# Sequential changes to a nanobody against a DUF3331 domain-containing protein

Target, a DUF3331 domain-containing protein from Burkholderiaceae (possibly one domain of it): MPNLPTPSRLSVVEKLSSTTISVRWSDPCMGRYESQIWGLGSAPSDAVCALSGEAIHRGDPIFRPRVSRTYAPVNRHRMILASVVACALEEASC

Starting nanobody, numbered sequentially along the chain: DVQLQESGGGLVQAGGSLRLSCAASGSLSDYNAVGWWRQAPGKEREFVARILLSGSTGLADSVKGRFTISIDSAENTLALQMNRLKPEDTAVYYCFAFSGTMYWGQGTQVTVSS

Co-folded model of the target and the binder:
Amino acid sequence: MPNLPTPSRLSVVEKLSSTTISVRWSDPCMGRYESQIWGLGSAPSDAVCALSGEAIHRGDPIFRPRVSRTYAPVNRHRMILASVVACALEEASC
Amino acid sequence: DVQLQESGGGLVQAGGSLRLSCAASGSLSDYNAVGWWRQAPGKEREFVARILLSGSTGLADSVKGRFTISIDSAENTLALQMNRLKPEDTAVYYCFAFSGTMYWGQGTQVTVSS
């Protein structure tokens, strides 16, 4: 049985571009972000969607926090399915 | 804190149907997502189905066309209708509710005999 996912409070704030969104995220253990930039990508491994609790399979289209050489947020491994992002923004019927 | 209690599990012949229910101590409409995962003996927990606050449903490929997820807002219950059951559907089924925190039920056993 896998460990239960560590819960986080998050919401999709807005779409910034075709490949980026702004996310509000907070977790008592992992930190708080009022407007964190998440970018579109492919899931590198199986995971659980941080918004909907459903399975993510390797290769699925997802959003995750952007990182750089000098910035690696503590929640950088969290992912949201792109289809779930669309539902959260009410851009498409899910 | 919501408490979740599954019911409706049992033994059923292959090809049969079963309906699982999940009762919640708080309103299910307060959650971004509610749904089901399952765990077969000796296997990792597997996603089955979820329904979003918008009413949108998502199901695992292995159960599409056979299972239906629904919510009864008046009764505050989540249901999983399972049709054309196969032995590989044998598992403990767990209800979940998610909105910042993941809440799990204790599980209900479904056994599908060949």

The structures are models, and every effect on binding is likewise a computed estimate, drawn from how a structure prediction model scored the interface, not a measurement.

## Trial 1: M102R

The first trial replaced Met102, in CDR3 of the starting nanobody, with arginine. Predicted affinity rose, and M102R became the reference. Met102 had made only marginal contact with the target's Pro7 and Gly53. Arg102 lay against the target's Val48, and its side chain hydrogen-bonded to the backbone of Gly53. The whole pose also shifted: the binder's Trp37 moved from Val48 to Glu54 and gave up its own hydrogen bond to Gly53, Leu52 gained contact with Ala88, and the Ser56 hydrogen bond passed from the backbone of Cys94 to that of Cys87. Arginine probably helped by pairing a long, flexible chain with a polar end, though the shift may have contributed.

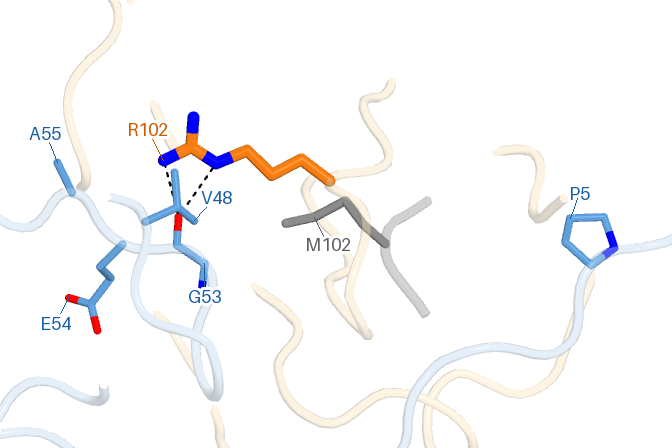
Close-up of M102R, with the old side chain in gray, the new one in orange and target residues, including Val48, Gly53 and Glu54, in blue. Each close-up shows one of several predicted models, with close polar atoms joined by dashes; some don't hold up in repeat predictions, and the text doesn't count them.

## Trial 2: S56N

Ser56, in CDR2, was changed to asparagine. Predicted affinity fell sharply, and the reference stayed as it was. In the reference, the small Ser56 side chain sat against the target's Cys87 and hydrogen-bonded to its backbone. With Asn56, the model no longer placed the binder on the target with confidence. Asparagine can also form hydrogen bonds, so its greater size is the likelier problem.

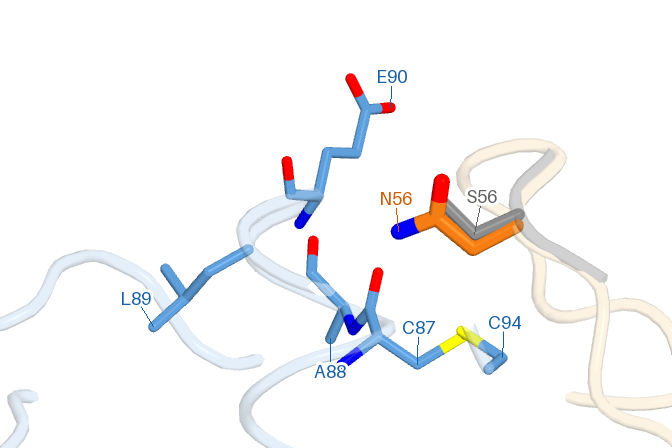
Close-up of S56N, laid onto the earlier design's pose, with target residues Cys87, Ala88 and Cys94 among those drawn.

## Trial 3: Y31W

In CDR1, Tyr31 was changed to tryptophan. Predicted affinity was essentially unchanged, so the reference was kept. Neither Tyr31 nor Trp31 held a steady contact with the target. The swap exchanged one large aromatic side chain for another at a position that seems to lie outside the working interface.

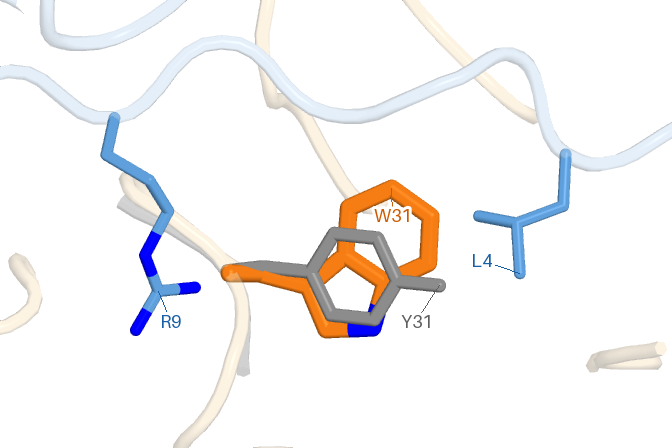
Close-up of Y31W, with target residues Leu4 and Arg9.

## Trial 4: R102Y

This trial returned to position 102 in CDR3 and changed the reference's arginine to tyrosine. The variant is expected to be a much weaker binder, and Arg102 was retained. Arg102 had covered the target's Val48 and hydrogen-bonded to the backbone of Gly53; with Tyr102, the predicted complex lost its confident placement. Tyrosine is polar as well as large, but its rigid ring probably cannot stand in for arginine's long, flexible chain.

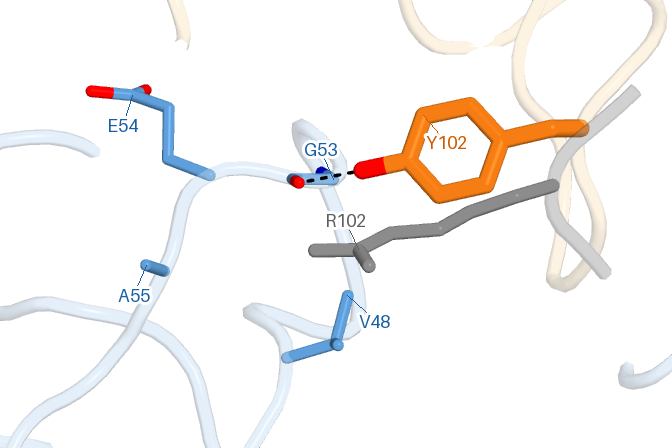
Close-up of R102Y, with target residues Val48, Gly53, Glu54 and Ala55.

## Trial 5: L52F

Leu52, in CDR2, was changed to phenylalanine. Predicted affinity decreased, and the reference was unchanged. Leu52 had rested against the target's Ser52, Val84 and Ala88. Phe52 kept those neighbors and added Leu51 and Cys87, while the backbone of Ser29 gained a hydrogen bond to Arg9. Against this, the binder's Phe47 lost its contact with Glu54, and the Ser56 hydrogen bond moved from the backbone of Cys87 to that of Ala88. The contact list does not clearly explain the decline; the larger ring may have disturbed its surroundings.

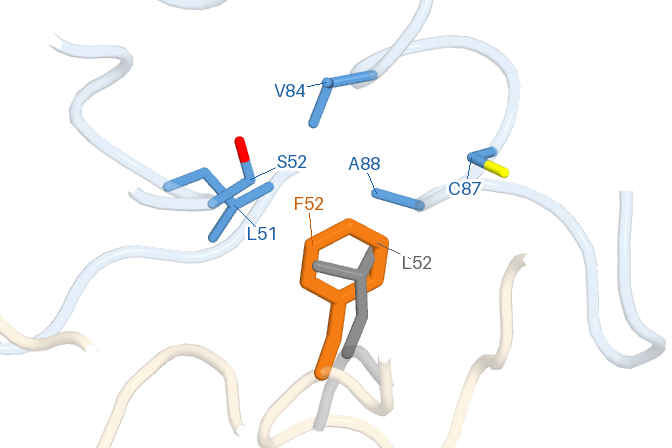
Close-up of L52F, with target residues Leu51, Ser52, Val84, Cys87 and Ala88.

## Trial 6: A33M

Ala33, in CDR1, was changed to methionine. Predicted affinity dropped by a large margin, and the change was not carried forward. The small Ala33 side chain had sat directly against the target's Ser52. Once methionine was introduced, the model gave no reliable arrangement of the two proteins. The likely reason is bulk: methionine is much longer than alanine, and the space beside Ser52 appears tight.

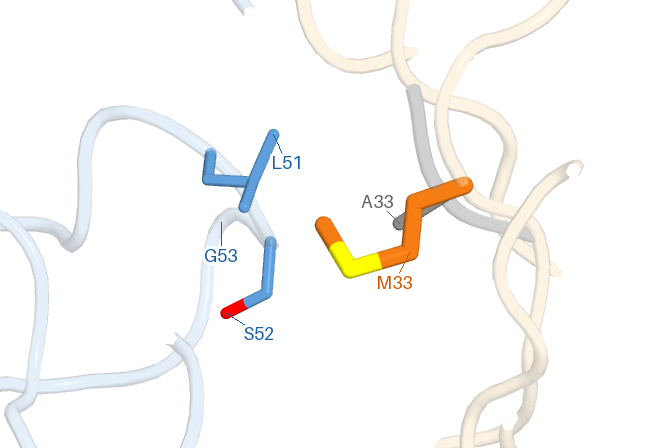
Close-up of A33M, laid onto the earlier design's pose, with target residues Leu51, Ser52 and Gly53.

## Trial 7: G58V

Gly58, in CDR2, was changed to valine. The variant is expected to be a far weaker binder, and the reference stood. Gly58 had only grazed the target's Cys94, yet with Val58 the predicted binding arrangement became unreliable. Glycine has no side chain, so the added branched group may have crowded the interface or altered the loop.

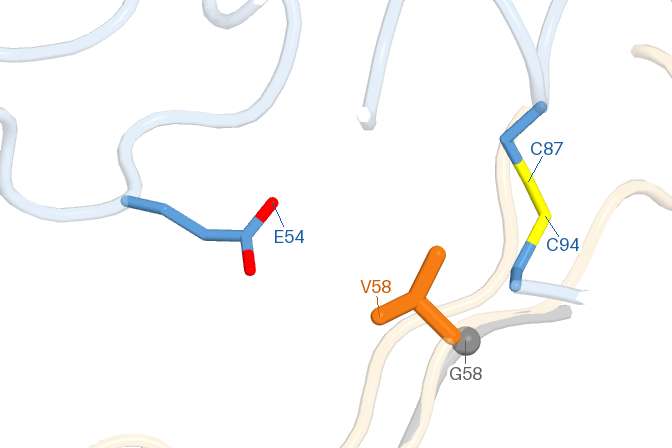
Close-up of G58V, laid onto the earlier design's pose, with target residues Glu54, Cys87 and Cys94.

## Trial 8: S29P

Ser29, in CDR1, was changed to proline. Predicted affinity fell, and serine was kept in the reference. Ser29 had touched the target's Arg9 only lightly, and Pro29 had no lasting contact at all. So slight a loss hardly accounts for the result; proline's restriction of the backbone is a possible cause.

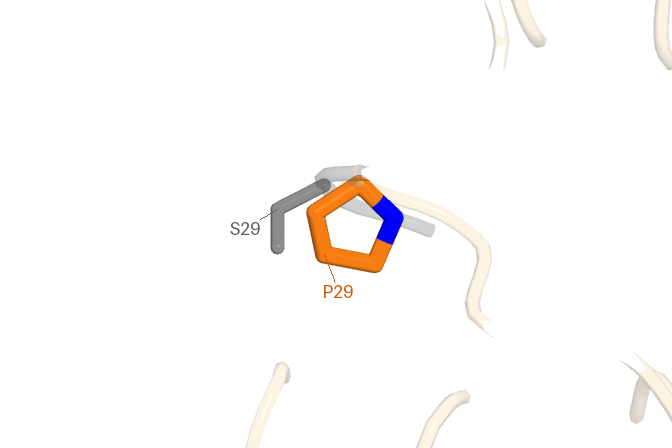
Close-up of S29P, with no target residue near enough to be drawn.

## Trial 9: S29T

The same CDR1 position was tested with threonine in place of Ser29. Predicted affinity held steady, and the reference was not replaced. Thr29 kept the same faint contact with the target's Arg9. Threonine retains serine's hydroxyl and adds only a methyl group, which fits the neutral result.

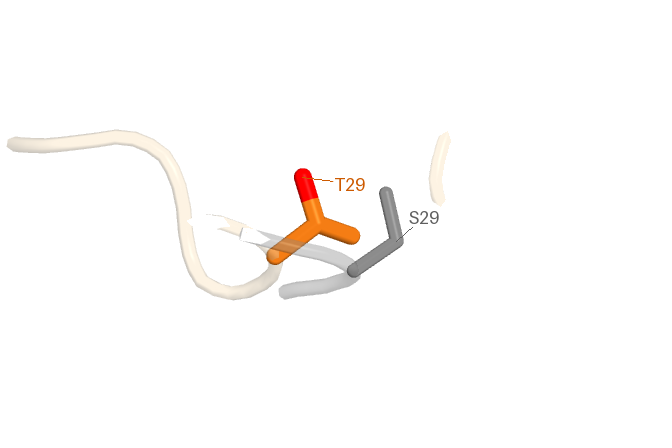
Close-up of S29T, with no target residue near enough to be drawn.

## Trial 10: L53V

Leu53, in CDR2, was changed to valine. Predicted affinity showed no meaningful change, and the reference remained. Leu53 had made slight contact with the target's Arg9, and the shorter Val53 made none that lasted. Leucine was evidently contributing little here, so trimming it cost little.

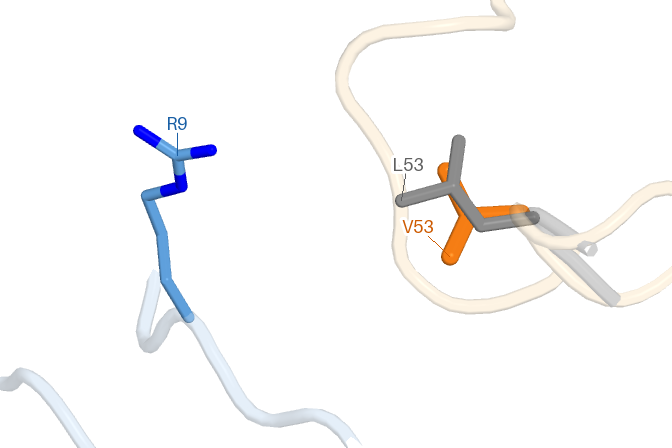
Close-up of L53V, with target residue Arg9.

## Trial 11: G58S

Gly58 in CDR2 was next changed to serine. Predicted affinity again decreased greatly, and glycine was retained. The light contact between Gly58 and the target's Cys94 gave way to a complex the model could not place dependably. Serine is small and polar where valine is greasy, so the shared difficulty is probably the presence of any side chain.

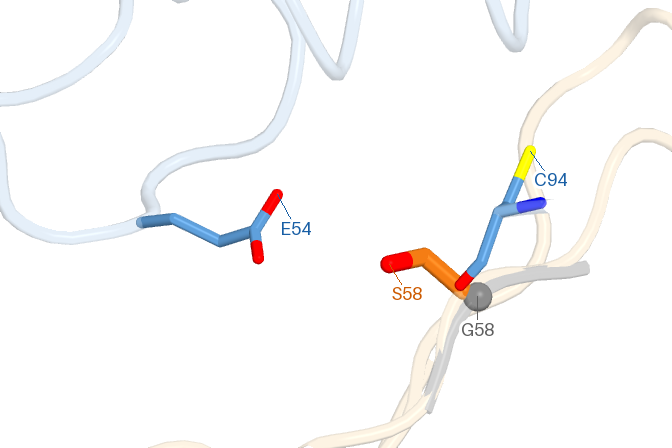
Close-up of G58S, laid onto the earlier design's pose, with target residues Glu54 and Cys94.

## Trial 12: N32Q

Asn32, in CDR1, was changed to glutamine. The variant is expected to bind much more weakly, and the reference was unaltered. Asn32 had lain against the target's Leu51; with Gln32, confidence in the predicted complex was lost. The two side chains carry the same amide group, so glutamine's extra length is the likely source of trouble.

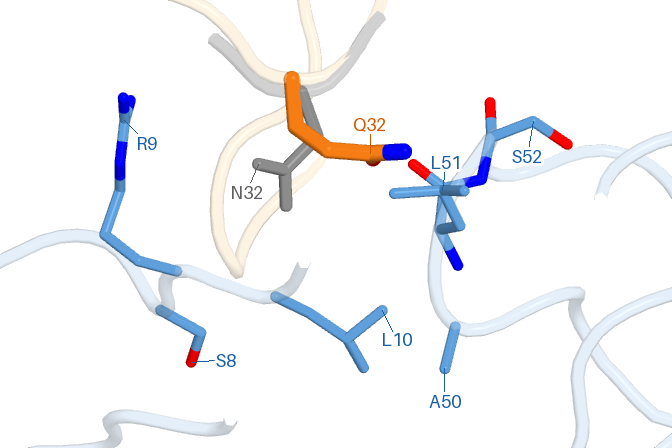
Close-up of N32Q, laid onto the earlier design's pose, with target residues Arg9, Leu51 and Ser52 among those drawn.

## Trial 13: F96Q

Phe96, in CDR3, was changed to glutamine. Predicted affinity stayed about level, and the reference kept its phenylalanine. Phe96 had sat against the target's Gly53, whereas Gln96 made only loose contact with Ser52 and Gly53. Glycine offers little surface for an aromatic ring to cover, which may be why losing the ring mattered so little.

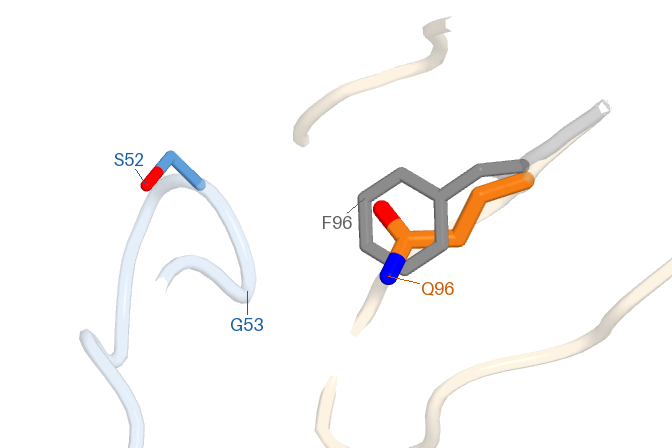
Close-up of F96Q, with target residues Ser52 and Gly53.

## Trial 14: L59H

Leu59, in CDR2, was changed to histidine. Predicted affinity was nearly the same, and the reference was maintained. Leu59 had only brushed the target's Cys94. In the variant, the backbones of His59 and Cys94 shared a hydrogen bond, and the binder's Lys64 also came into contact with Cys94. These gains brought no predicted benefit, and the contacts do not show why.

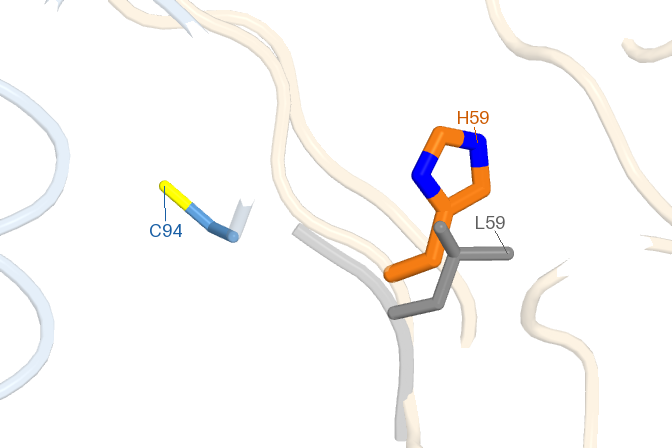
Close-up of L59H, with target residue Cys94.

## Trial 15: L53Y

Position 53 in CDR2 was tested again, this time with tyrosine in place of leucine. Predicted affinity increased, and the reference became M102R/L53Y. Where Leu53 had only skimmed the target's Arg9, Tyr53 settled against Ser11 and Leu51, and its side chain hydrogen-bonded to the backbone of Val12. Tyrosine probably suited the site because it combines a broad aromatic surface with a polar hydroxyl.

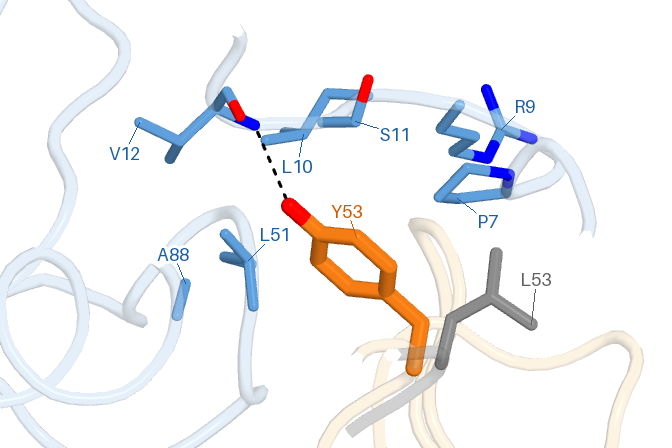
Close-up of L53Y, with target residues Ser11, Val12 and Leu51 among those drawn.

## Trial 16: F98P

Phe98, in CDR3, was changed to proline. Predicted affinity fell steeply, and the reference was preserved. Phe98 had been in contact with a continuous stretch of the target from Val48 to Gly53. With Pro98, the model could not settle on a trustworthy pose. Proline is much smaller and has no aromatic ring, so it probably left much of that surface uncovered.

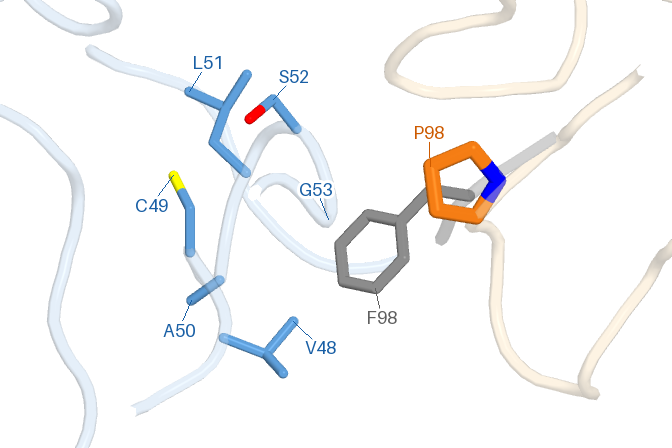
Close-up of F98P, laid onto the earlier design's pose, with target residues Val48 through Gly53.

## Trial 17: L52G

Leu52 in CDR2 was changed to glycine. The variant is expected to be a much weaker binder, and leucine stayed in the reference. Leu52 had touched the target's Leu51, Val84, Cys87 and Ala88, a largely hydrophobic group. Gly52 gave no dependable complex, plausibly because it has no side chain to fill that space.

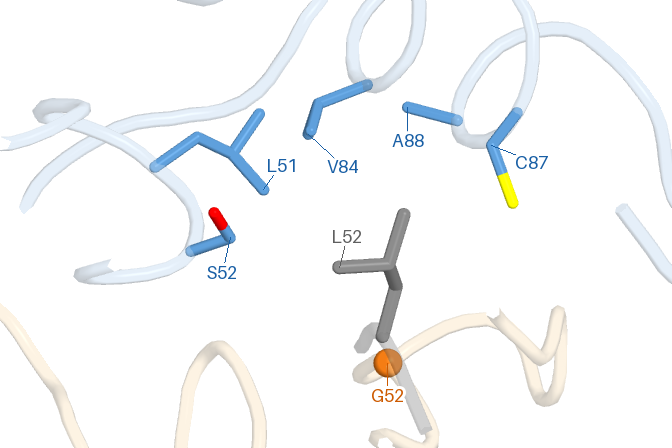
Close-up of L52G, laid onto the earlier design's pose, with target residues Leu51, Val84, Cys87 and Ala88 among those drawn.

## Trial 18: S54N

Ser54, in CDR2, was changed to asparagine. Predicted affinity improved, and the reference became M102R/L53Y/S54N. Ser54 had made only passing contact with the target's Cys87, Ala88 and Glu90. Asn54 sat firmly against Ala88, and its side chain hydrogen-bonded to the backbones of Cys87 and Ala88. The binder's Arg50 lost some side-chain packing with Glu54. Asparagine's longer, amide-bearing side chain probably reached backbone groups that serine could not.

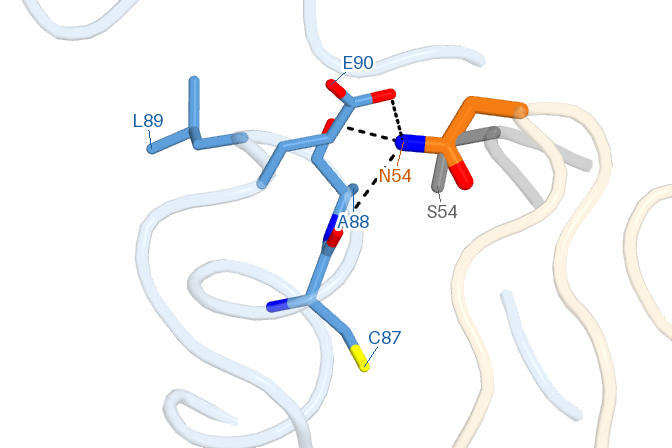
Close-up of S54N, with target residues Cys87, Ala88, Leu89 and Glu90.

## Trial 19: A33L

Ala33 in CDR1 was changed to leucine. Predicted affinity declined severely, and the reference remained M102R/L53Y/S54N. Ala33 had again rested against the target's Ser52, and Leu33 left the complex without a credible placement. Leucine and methionine differ in shape but are both far larger than alanine, which points to limited room.

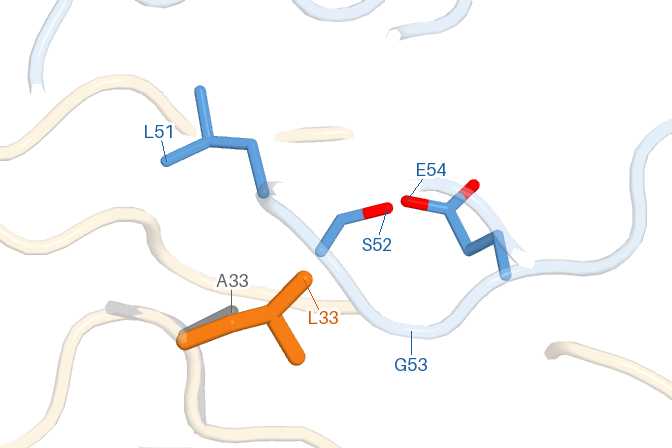
Close-up of A33L, laid onto the earlier design's pose, with target residues Leu51, Ser52, Gly53 and Glu54.

## Final design

The best design overall was M102R/L53Y/S54N, with a predicted affinity far above that of the starting nanobody and a confidently modelled interface.

Final nanobody: DVQLQESGGGLVQAGGSLRLSCAASGSLSDYNAVGWWRQAPGKEREFVARILYNGSTGLADSVKGRFTISIDSAENTLALQMNRLKPEDTAVYYCFAFSGTRYWGQGTQVTVSS

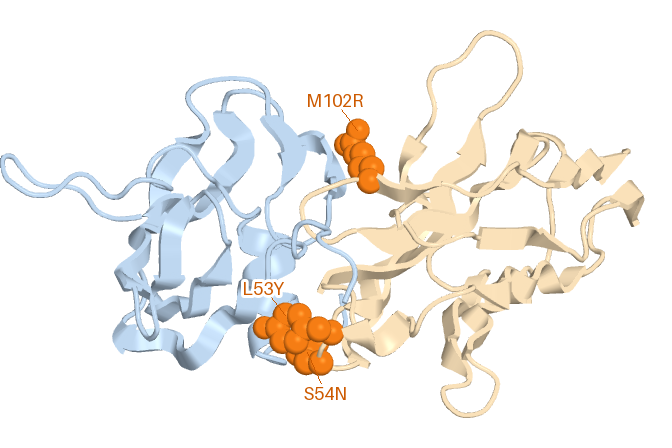
The whole final complex, with the target in pale blue, the binder in pale orange and the side chains that differ from the start shown as orange spheres.

## What this target wants from a binder

The predictions favor a binder that fills the target's hydrophobic patches and hydrogen-bonds to its exposed backbone. In CDR2, position 52 needs a medium-sized hydrophobic side chain against Val84, Cys87 and Ala88: leucine was preferred to both phenylalanine and glycine. Position 53 favors tyrosine, which reaches Ser11, Val12 and Leu51, while leucine and valine added little. Position 54 favors asparagine over serine, and position 56 favors serine over asparagine, so the same polar group can suit one site and not its neighbor.

In CDR3, position 102 favors a long, flexible, polar side chain, and arginine outperformed methionine and tyrosine near Val48 and Gly53. Phe98 appears to be a main hydrophobic contact, although proline was its only tested replacement. Arg50, which forms a salt bridge with the target's Glu54, was never varied, so its importance is only suggested by the model.

The predictions advise against enlarging Ala33, adding any side chain at Gly58, lengthening Asn32 or placing proline at position 29. Positions 31, 59 and 96 tolerated the single substitution tried at each, which makes them reasonable places for further variation but unlikely sources of large gains.